# Recognizing a mixed surface on ribosomal protein uS17

A surface of strands and loops confronts a binder with hydrophobic side chains, exposed backbone and charges of both signs, all close together. Covering the nonpolar parts can displace water from polar neighbours, which then need new partners. Here an 84-residue helical minibinder faced that problem on the small ribosomal subunit protein uS17 from Katanobacteria. Nothing was measured: every statement about binding was inferred from predicted structures.

Target sequence: MAKQITGTILSKSGEHTVTVGVDVMKIHPRYKKRYTRVTKYHVHDFSGTSQVGDVVTIIETRPISKTKKWIIVEKT

Starting binder: PLSLAEQIVEVLRASKSPAMQKEIPMLIRMMRDMERMDPERFEREARRIVEKARALLRDRRYSADDIANIVAGHVFLMYQEFQQ

Computed backbone of the complex, before any changes:
Amino acid sequence: MAKQITGTILSKSGEHTVTVGVDVMKIHPRYKKRYTRVTKYHVHDFSGTSQVGDVVTIIETRPISKTKKWIIVEKT
Amino acid sequence: PLSLAEQIVEVLRASKSPAMQKEIPMLIRMMRDMERMDPERFEREARRIVEKARALLRDRRYSADDIANIVAGHVFLMYQEFQQ
């Protein structure tokens, strides 16, 4: 159904927007070594009270704005 | 006794955040729309949200702001699913 992802709040922007970072492990195609990339998501924060460093579960929704299509459904 | 929608609103209003208070009217309209669309489905799904909110209220790790945020997200997600 809708994709659920767990990540960490990296920054806050605006009253209702946070950036959530999710680590993705990849393998370099030439060197065959593992490396980590951080994928960033713009997430709607209904309360505006989430803090940098909070670990949250986000789920994809219809776009709330052009770049914001995720909401928080759980906090660890 | 409070209706399921009223119980959800009570959870949302427990947050002291002005930003959350601004969202509440939209969330109320979404719940009214869902109840009109399919009242039996709304009752079943809203009950699950209330049960989750009650579980979070028993857990000392979660503030009223955390719980309101999570509950608002579930109401929004439920609304999206009703429209599919």
């Amino acid at each position: 159904m809708a994709k659920q992802i767990t990540g960490t709040i990296l920054s806050k922007s605006g009253e209702h927007t946070v950036t959530v970072g999710v680590d993705v492990m990849k393998i370099h195609p030439r060197y065959k070594k593992r490396y980590t990339r951080v994928t960033k998501y713009h997430v709607h924060d209904f309360s505006g009270t989430s803090q940098v460093g909070d670990v949250v579960t986000i789920i994809e929704t219809r776009p709330i704005s052009k770049t914001k299509k995720w909401i928080i459904v759980e906090k660890t | 006794p409070l209706s399921l929608a009223e119980q959800i609103v009570e959870v949302l209003r427990a947050s002291k955040s002005p930003a959350m208070q601004k969202e509440i009217p939209m969330l109320i309209r979404m719940m009214r729309d869902m109840e009109r669309m399919d009242p039996e489905r709304f009752e079943r799904e809203a009950r699950r949200i209330v049960e989750k909110a009650r579980a979070l209220l028993r857990d000392r790790r979660y503030s009223a702001d955390d719980i309101a945020n999570i509950v608002a997200g579930h109401v929004f997600l439920m609304y999206q699913e009703f429209q599919q």

Each variant was made from the parent, the best design up to that point, and compared with it. All substitutions were in the binder.

## Helix 4 and its neighbours

The first variant was P18K+N69Q. P18 had no steady contact, whereas N69, in helix 4, hydrogen-bonded to the target's D45, S47, S50 and F46 backbone. Predicted affinity fell, and the parent was kept. K18 found no partner, and Q69 still bonded to F46 and S47 but no longer to D45 or S50. The longer amide may have fitted this polar loop less well.

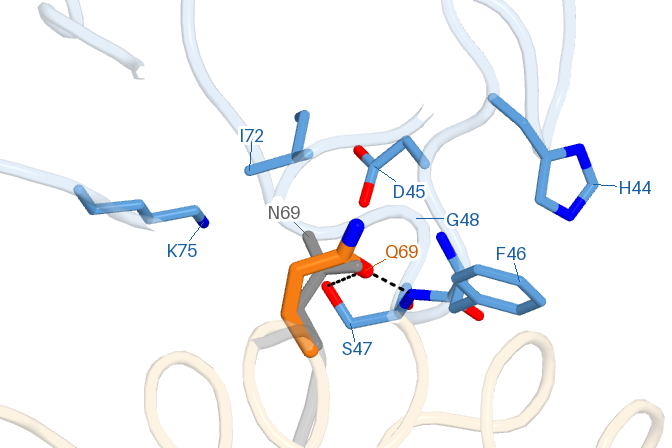
N69Q beside the target's D45, F46 and S47, with the old side chain gray, the new one orange and target residues blue. Only one of the repeated predictions is pictured each time, with dashes for its possible hydrogen bonds; the text goes by what most predictions agree on, which may be fewer bonds.

K52L+L77V replaced a helix 3 lysine paired with the target's E74 and a helix 4 leucine resting on the target's I59. The pair was predicted to be very harmful and was dropped. No reliable binding arrangement emerged; either the lost charge or the shorter hydrophobic reach could have been responsible.

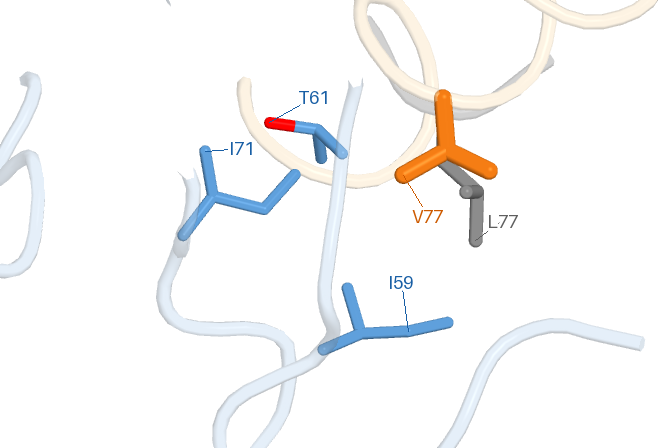
L77V near the target's I59, T61 and I71.

In E23F+E81F, E81 had no lasting contact, while E23 of helix 2 hydrogen-bonded to the target's H16 and H44 and lay against its F46. The modelled interface deteriorated, so the parent stayed. The variant's placement was uncertain, but a phenyl ring could not have reproduced the glutamate's hydrogen bonds.

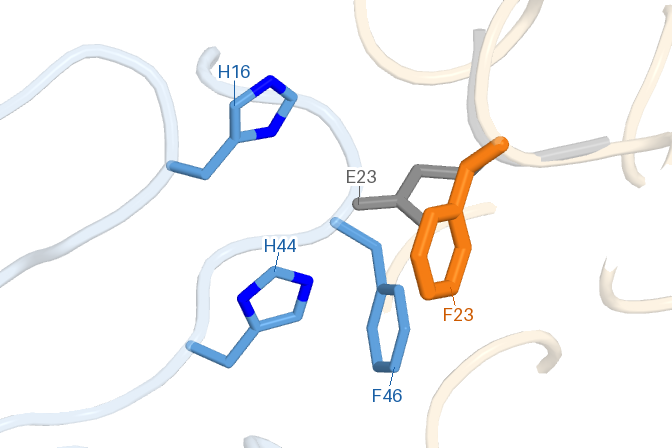
E23F near the target's H16, H44 and F46.

A72V+Q80L altered two helix 4 residues: A72 touched the target's F46, and Q80 met its T61 and R62, bonding to the R62 backbone. This combination was predicted to boost binding and became the parent. V72 stayed on F46 and L80 settled against T61 and I64, so extra nonpolar coverage from either may have helped. Meanwhile, the binder's A19 and K22 left the target's E15, and its E23 exchanged the H16 hydrogen bond for a salt bridge to K68.

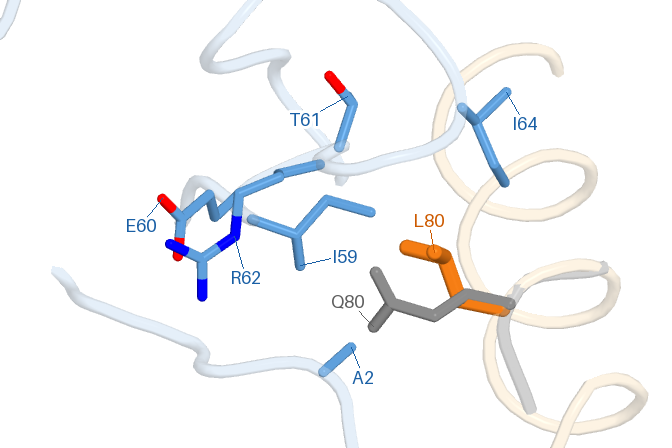
Q80L beside the target's T61, R62 and I64, with the old binder laid onto the new pose.

R61K+H74N changed a loop arginine with no steady partner and a helix 4 histidine then bonded to the target's E74 and V73 backbone. Predicted affinity rose, and both substitutions were carried forward. N74 kept only the V73 bond, while K61 reached the backbone of the target's T76. That new bond or the more compact asparagine might have accounted for the gain.

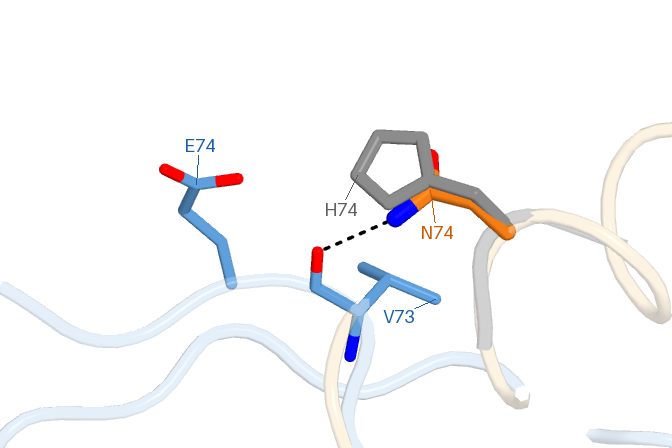
H74N beside the target's V73 and E74.

## The loop before helix 4 and the face of helix 2

Y62K replaced a loop tyrosine that lay along the target's K75 and bonded to its backbone. It was predicted to diminish binding sharply and was discarded. The complex could not be modelled with confidence. Probably the ring had been a useful platform for K75, and a second lysine brought repulsion instead.

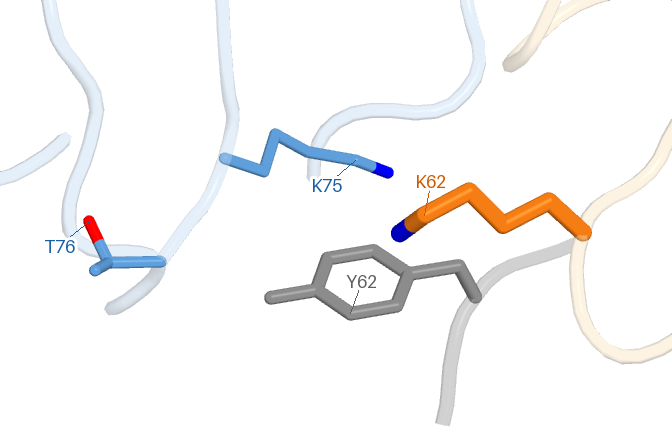
Y62K near the target's K75 and T76.

M20F+E23Y put rings on helix 2, where M20 contacted the target's F46 and S47, and E23 its F46 and K68. The modelled interface deteriorated badly, leaving the parent in place. Both rings touched F46, but the K68 salt bridge vanished, and the binder's S17 and A19 lost hold of the target's S47 and H16, respectively. Added bulk may have displaced this edge of the binder.

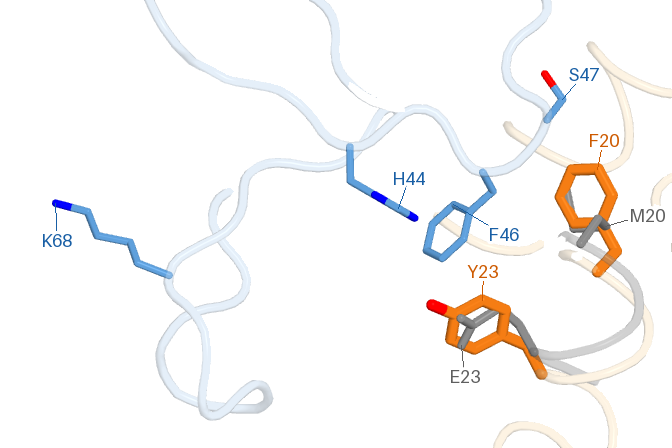
M20F+E23Y among the target's H44, F46, S47 and K68.

M20I+L80N changed the same methionine along with the leucine covering the target's T61 and I64. Predicted affinity fell steeply, and neither was kept. I20 retained its neighbours, although the binder's S17 and A19 again lost their earlier contacts. N80 left the hydrophobic patch to bond to the target's E60 backbone, apparently a poor exchange, though the branched isoleucine could also have contributed.

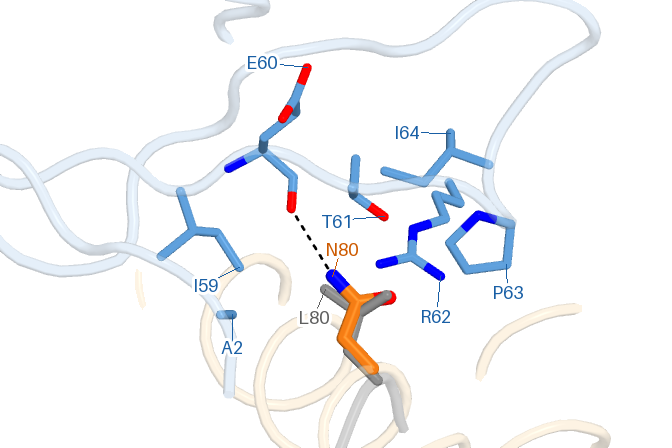
L80N near the target's E60, T61 and I64.

E23N+Y79W replaced the glutamate paired with the target's K68 and a helix 4 tyrosine lying on the target's I64. This variant was predicted to be severely harmful and was set aside. With no trustworthy pose to inspect, lost charge and crowding by tryptophan both remained plausible causes.

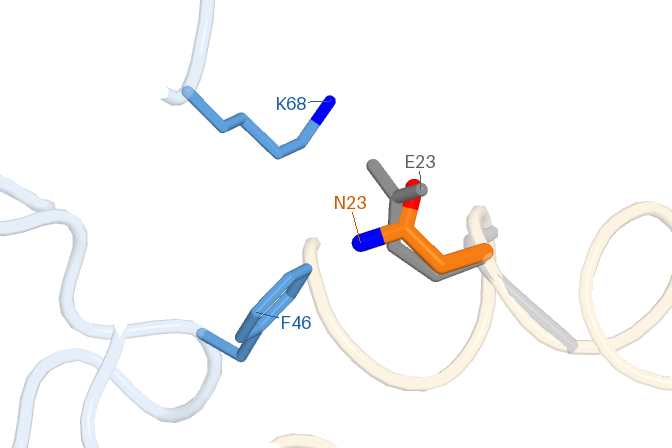
E23N near the target's F46 and K68, with the variant laid onto the parent's pose.

## The hydrophobic patch and its rim

In M37R+F76Y, M37 had no steady target contact, while F76 of helix 4 sat among the target's F46, T61, I64 and I71. The modelled interface improved, making this the parent. Y76 kept the same neighbours, R37 engaged none, and the binder's Q84 gained a bond to the target's M1 backbone. These contacts did not clearly explain the gain.

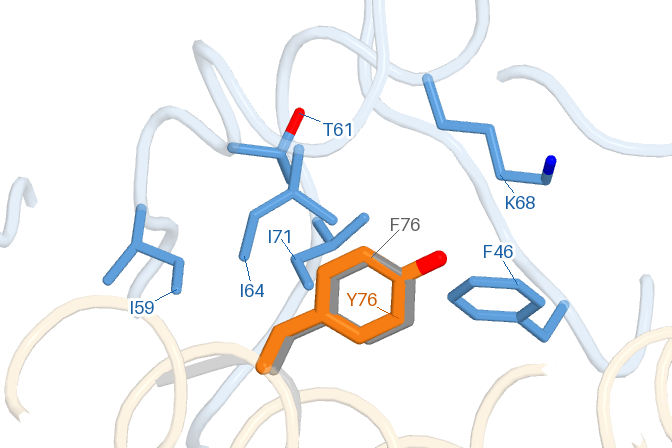
F76Y among the target's F46, T61, I64 and I71.

D66S removed a helix 4 aspartate that formed a salt bridge with the target's K75. Predicted affinity dropped sharply, and the aspartate was retained. No dependable pose was found, suggesting that a short, neutral hydroxyl could not stand in for the charge.

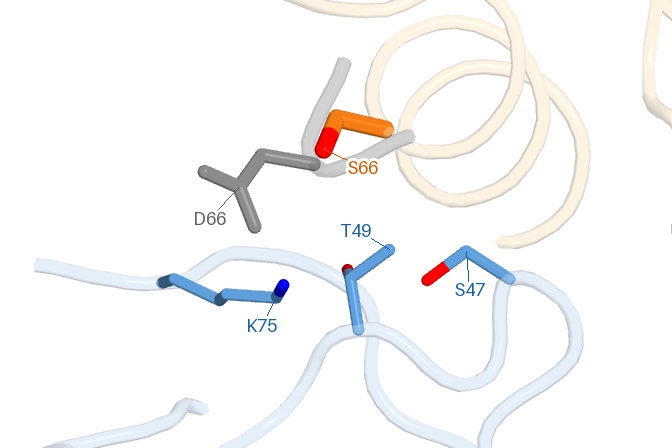
D66S near the target's S47, T49 and K75.

S17E+I70V changed a loop serine, by then bonded to the target's F46 backbone and touching its S47, and a helix 4 isoleucine lying over its V73 and E74. The pair was predicted to diminish binding greatly and was rejected. E17 lost the backbone bond, V70 only grazed the strand, and the binder's Y62 came away from the target's K75. Both edges of the interface seemed to have loosened.

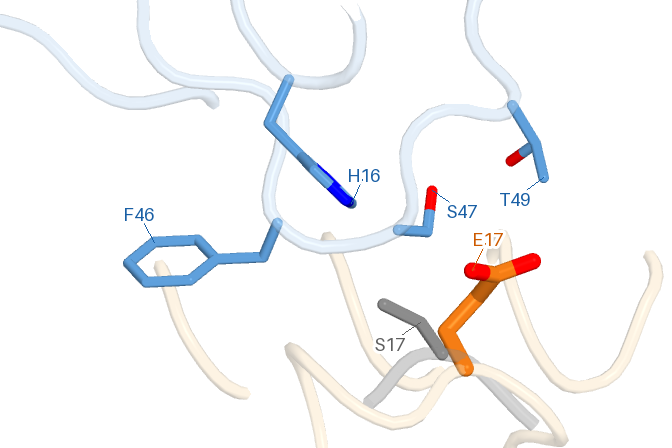
S17E near the target's F46, S47 and T49.

S17L+A19Y enlarged that serine and a helix 2 alanine touching the target's H16. Modelled binding was far weaker, so the parent stood. The binder could not be placed reliably. Leucine lacked the serine's hydroxyl, and either larger side chain might have crowded the target.

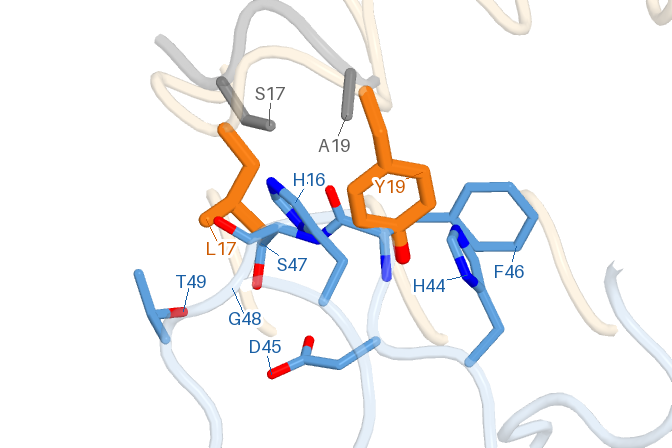
S17L+A19Y near the target's H16, H44, F46 and S47, with the variant laid onto the parent's pose.

Y76W+L77I reshaped the tyrosine in the hydrophobic patch and the leucine on the target's I59. Together they were predicted to be very harmful, and both were abandoned. The pose was unresolved. The indole may have been too large, or a β-branched residue unsuitable at position 77, as with valine earlier.

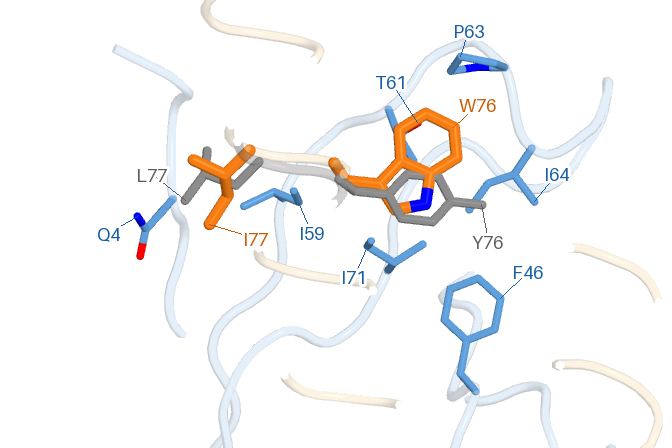
Y76W+L77I near the target's F46, I59, I64 and I71.

I70V was then tested alone, trimming the side chain over the target's V73 and E74. Predicted affinity fell, and isoleucine stayed. Valine touched the same residues, presumably covering them less fully. The milder loss implied that S17E had added to the damage in the earlier pair.

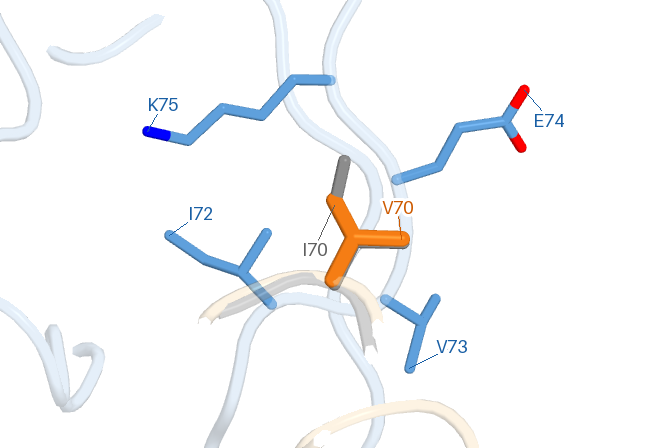
I70V beside the target's V73 and E74.

S17Y+Y76L replaced the serine at the target's F46 backbone and the ring spanning its F46, T61, I64 and I71. The modelled interface deteriorated markedly, and the parent was unchanged. Y17 touched S47 and T49 without the backbone bond, while L76 reached only F46 and I71. Leucine probably left the patch underfilled, although both substitutions had cost contacts.

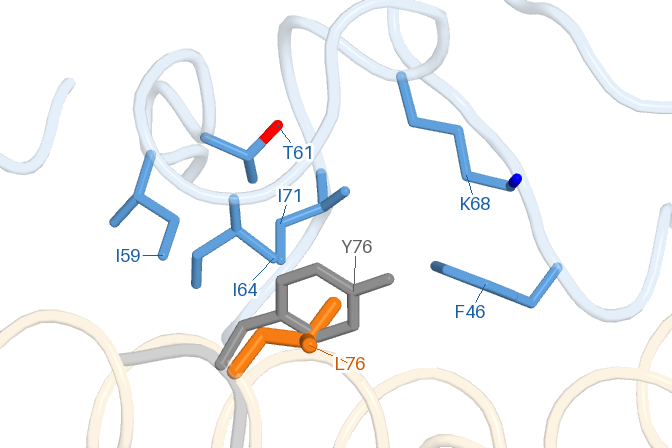
Y76L among the target's F46, T61, I64 and I71.

K52E+Q84N reversed the charge facing the target's E74 and shortened the terminal residue bonded to its M1 backbone. The variant was predicted to diminish binding severely and went no further. No convincing complex formed in the model. Repulsion between glutamates was a likely cause, though it was not isolated.

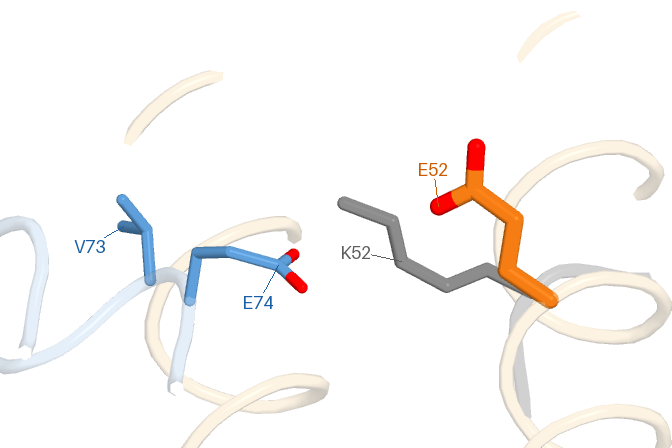
K52E near the target's V73 and E74, with the variant laid onto the parent's pose.

## The target's histidines

A19E replaced the alanine that touched the target's H16. It was predicted to be helpful and joined the parent. E19 lay against H16, H44 and F46 and hydrogen-bonded to H44, while the binder's Y76 lost contact with F46. Glutamate seemed to suit this mixed spot, offering methylenes to the rings and a carboxylate to histidine.

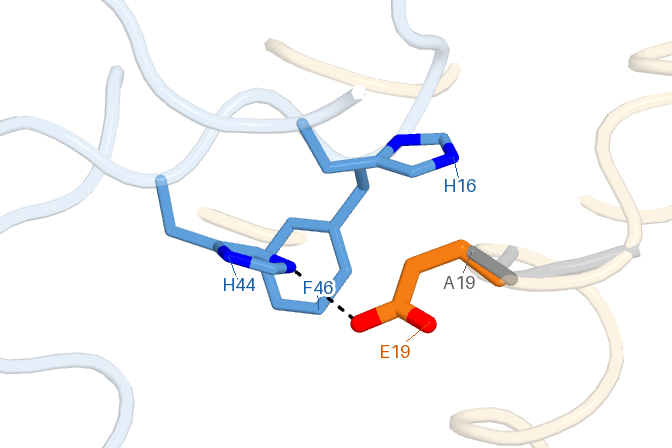
A19E beside the target's H16, H44 and F46.

E19R+E23D changed that glutamate and the one bridging to the target's K68. Predicted affinity fell a long way, and both glutamates were kept. R19 touched only H16 and brought its positive charge near K68, while D23 stayed on F46 without the salt bridge. Repulsion and insufficient reach probably both counted.

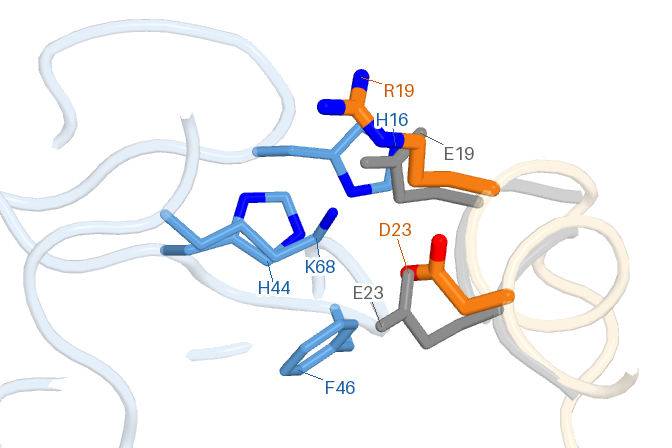
E19R+E23D among the target's H16, H44, F46 and K68.

## The interface as a whole

The best design combined A19E+M37R+R61K+A72V+H74N+F76Y+Q80L. Its interface was modelled with confidence, and its predicted binding was far better than at the start.

Final binder: PLSLAEQIVEVLRASKSPEMQKEIPMLIRMMRDMERRDPERFEREARRIVEKARALLRDRKYSADDIANIVVGNVYLMYLEFQQ

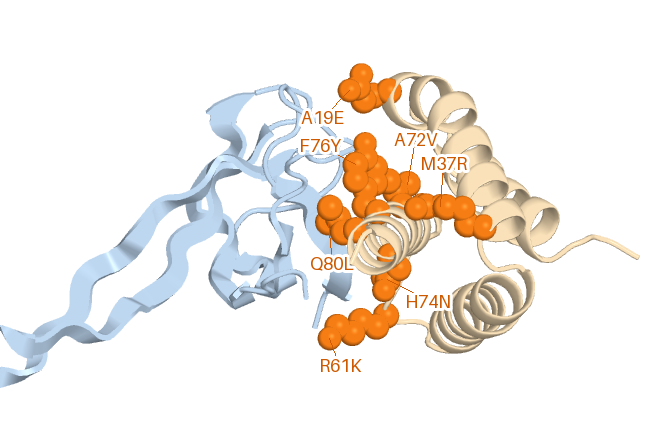
The final complex, with the target pale blue, the binder pale orange and side chains that differ from the start as orange spheres.

The predictions favored a well-fitted nonpolar centre: the binder's M20 and V72 on the target's F46, Y76 and L80 on T61 and I64, L77 on I59, and I70 over V73. Around it they favored complementary charges, with the binder's E19 at the target's H44, E23 at K68, K52 at E74, and D66, alongside the Y62 ring, at K75. Compact polar residues at binder positions 17, 69 and 74 supplied hydrogen bonds to the target's backbone.

They argued against removing or reversing those charges, enlarging S17, lengthening N69, shortening I70, β-branching at 77, or putting tryptophan or leucine at 76. The evidence was most direct for E19, Y62, D66 and I70, each tested by a single substitution; the other preferences were inferred from pairs.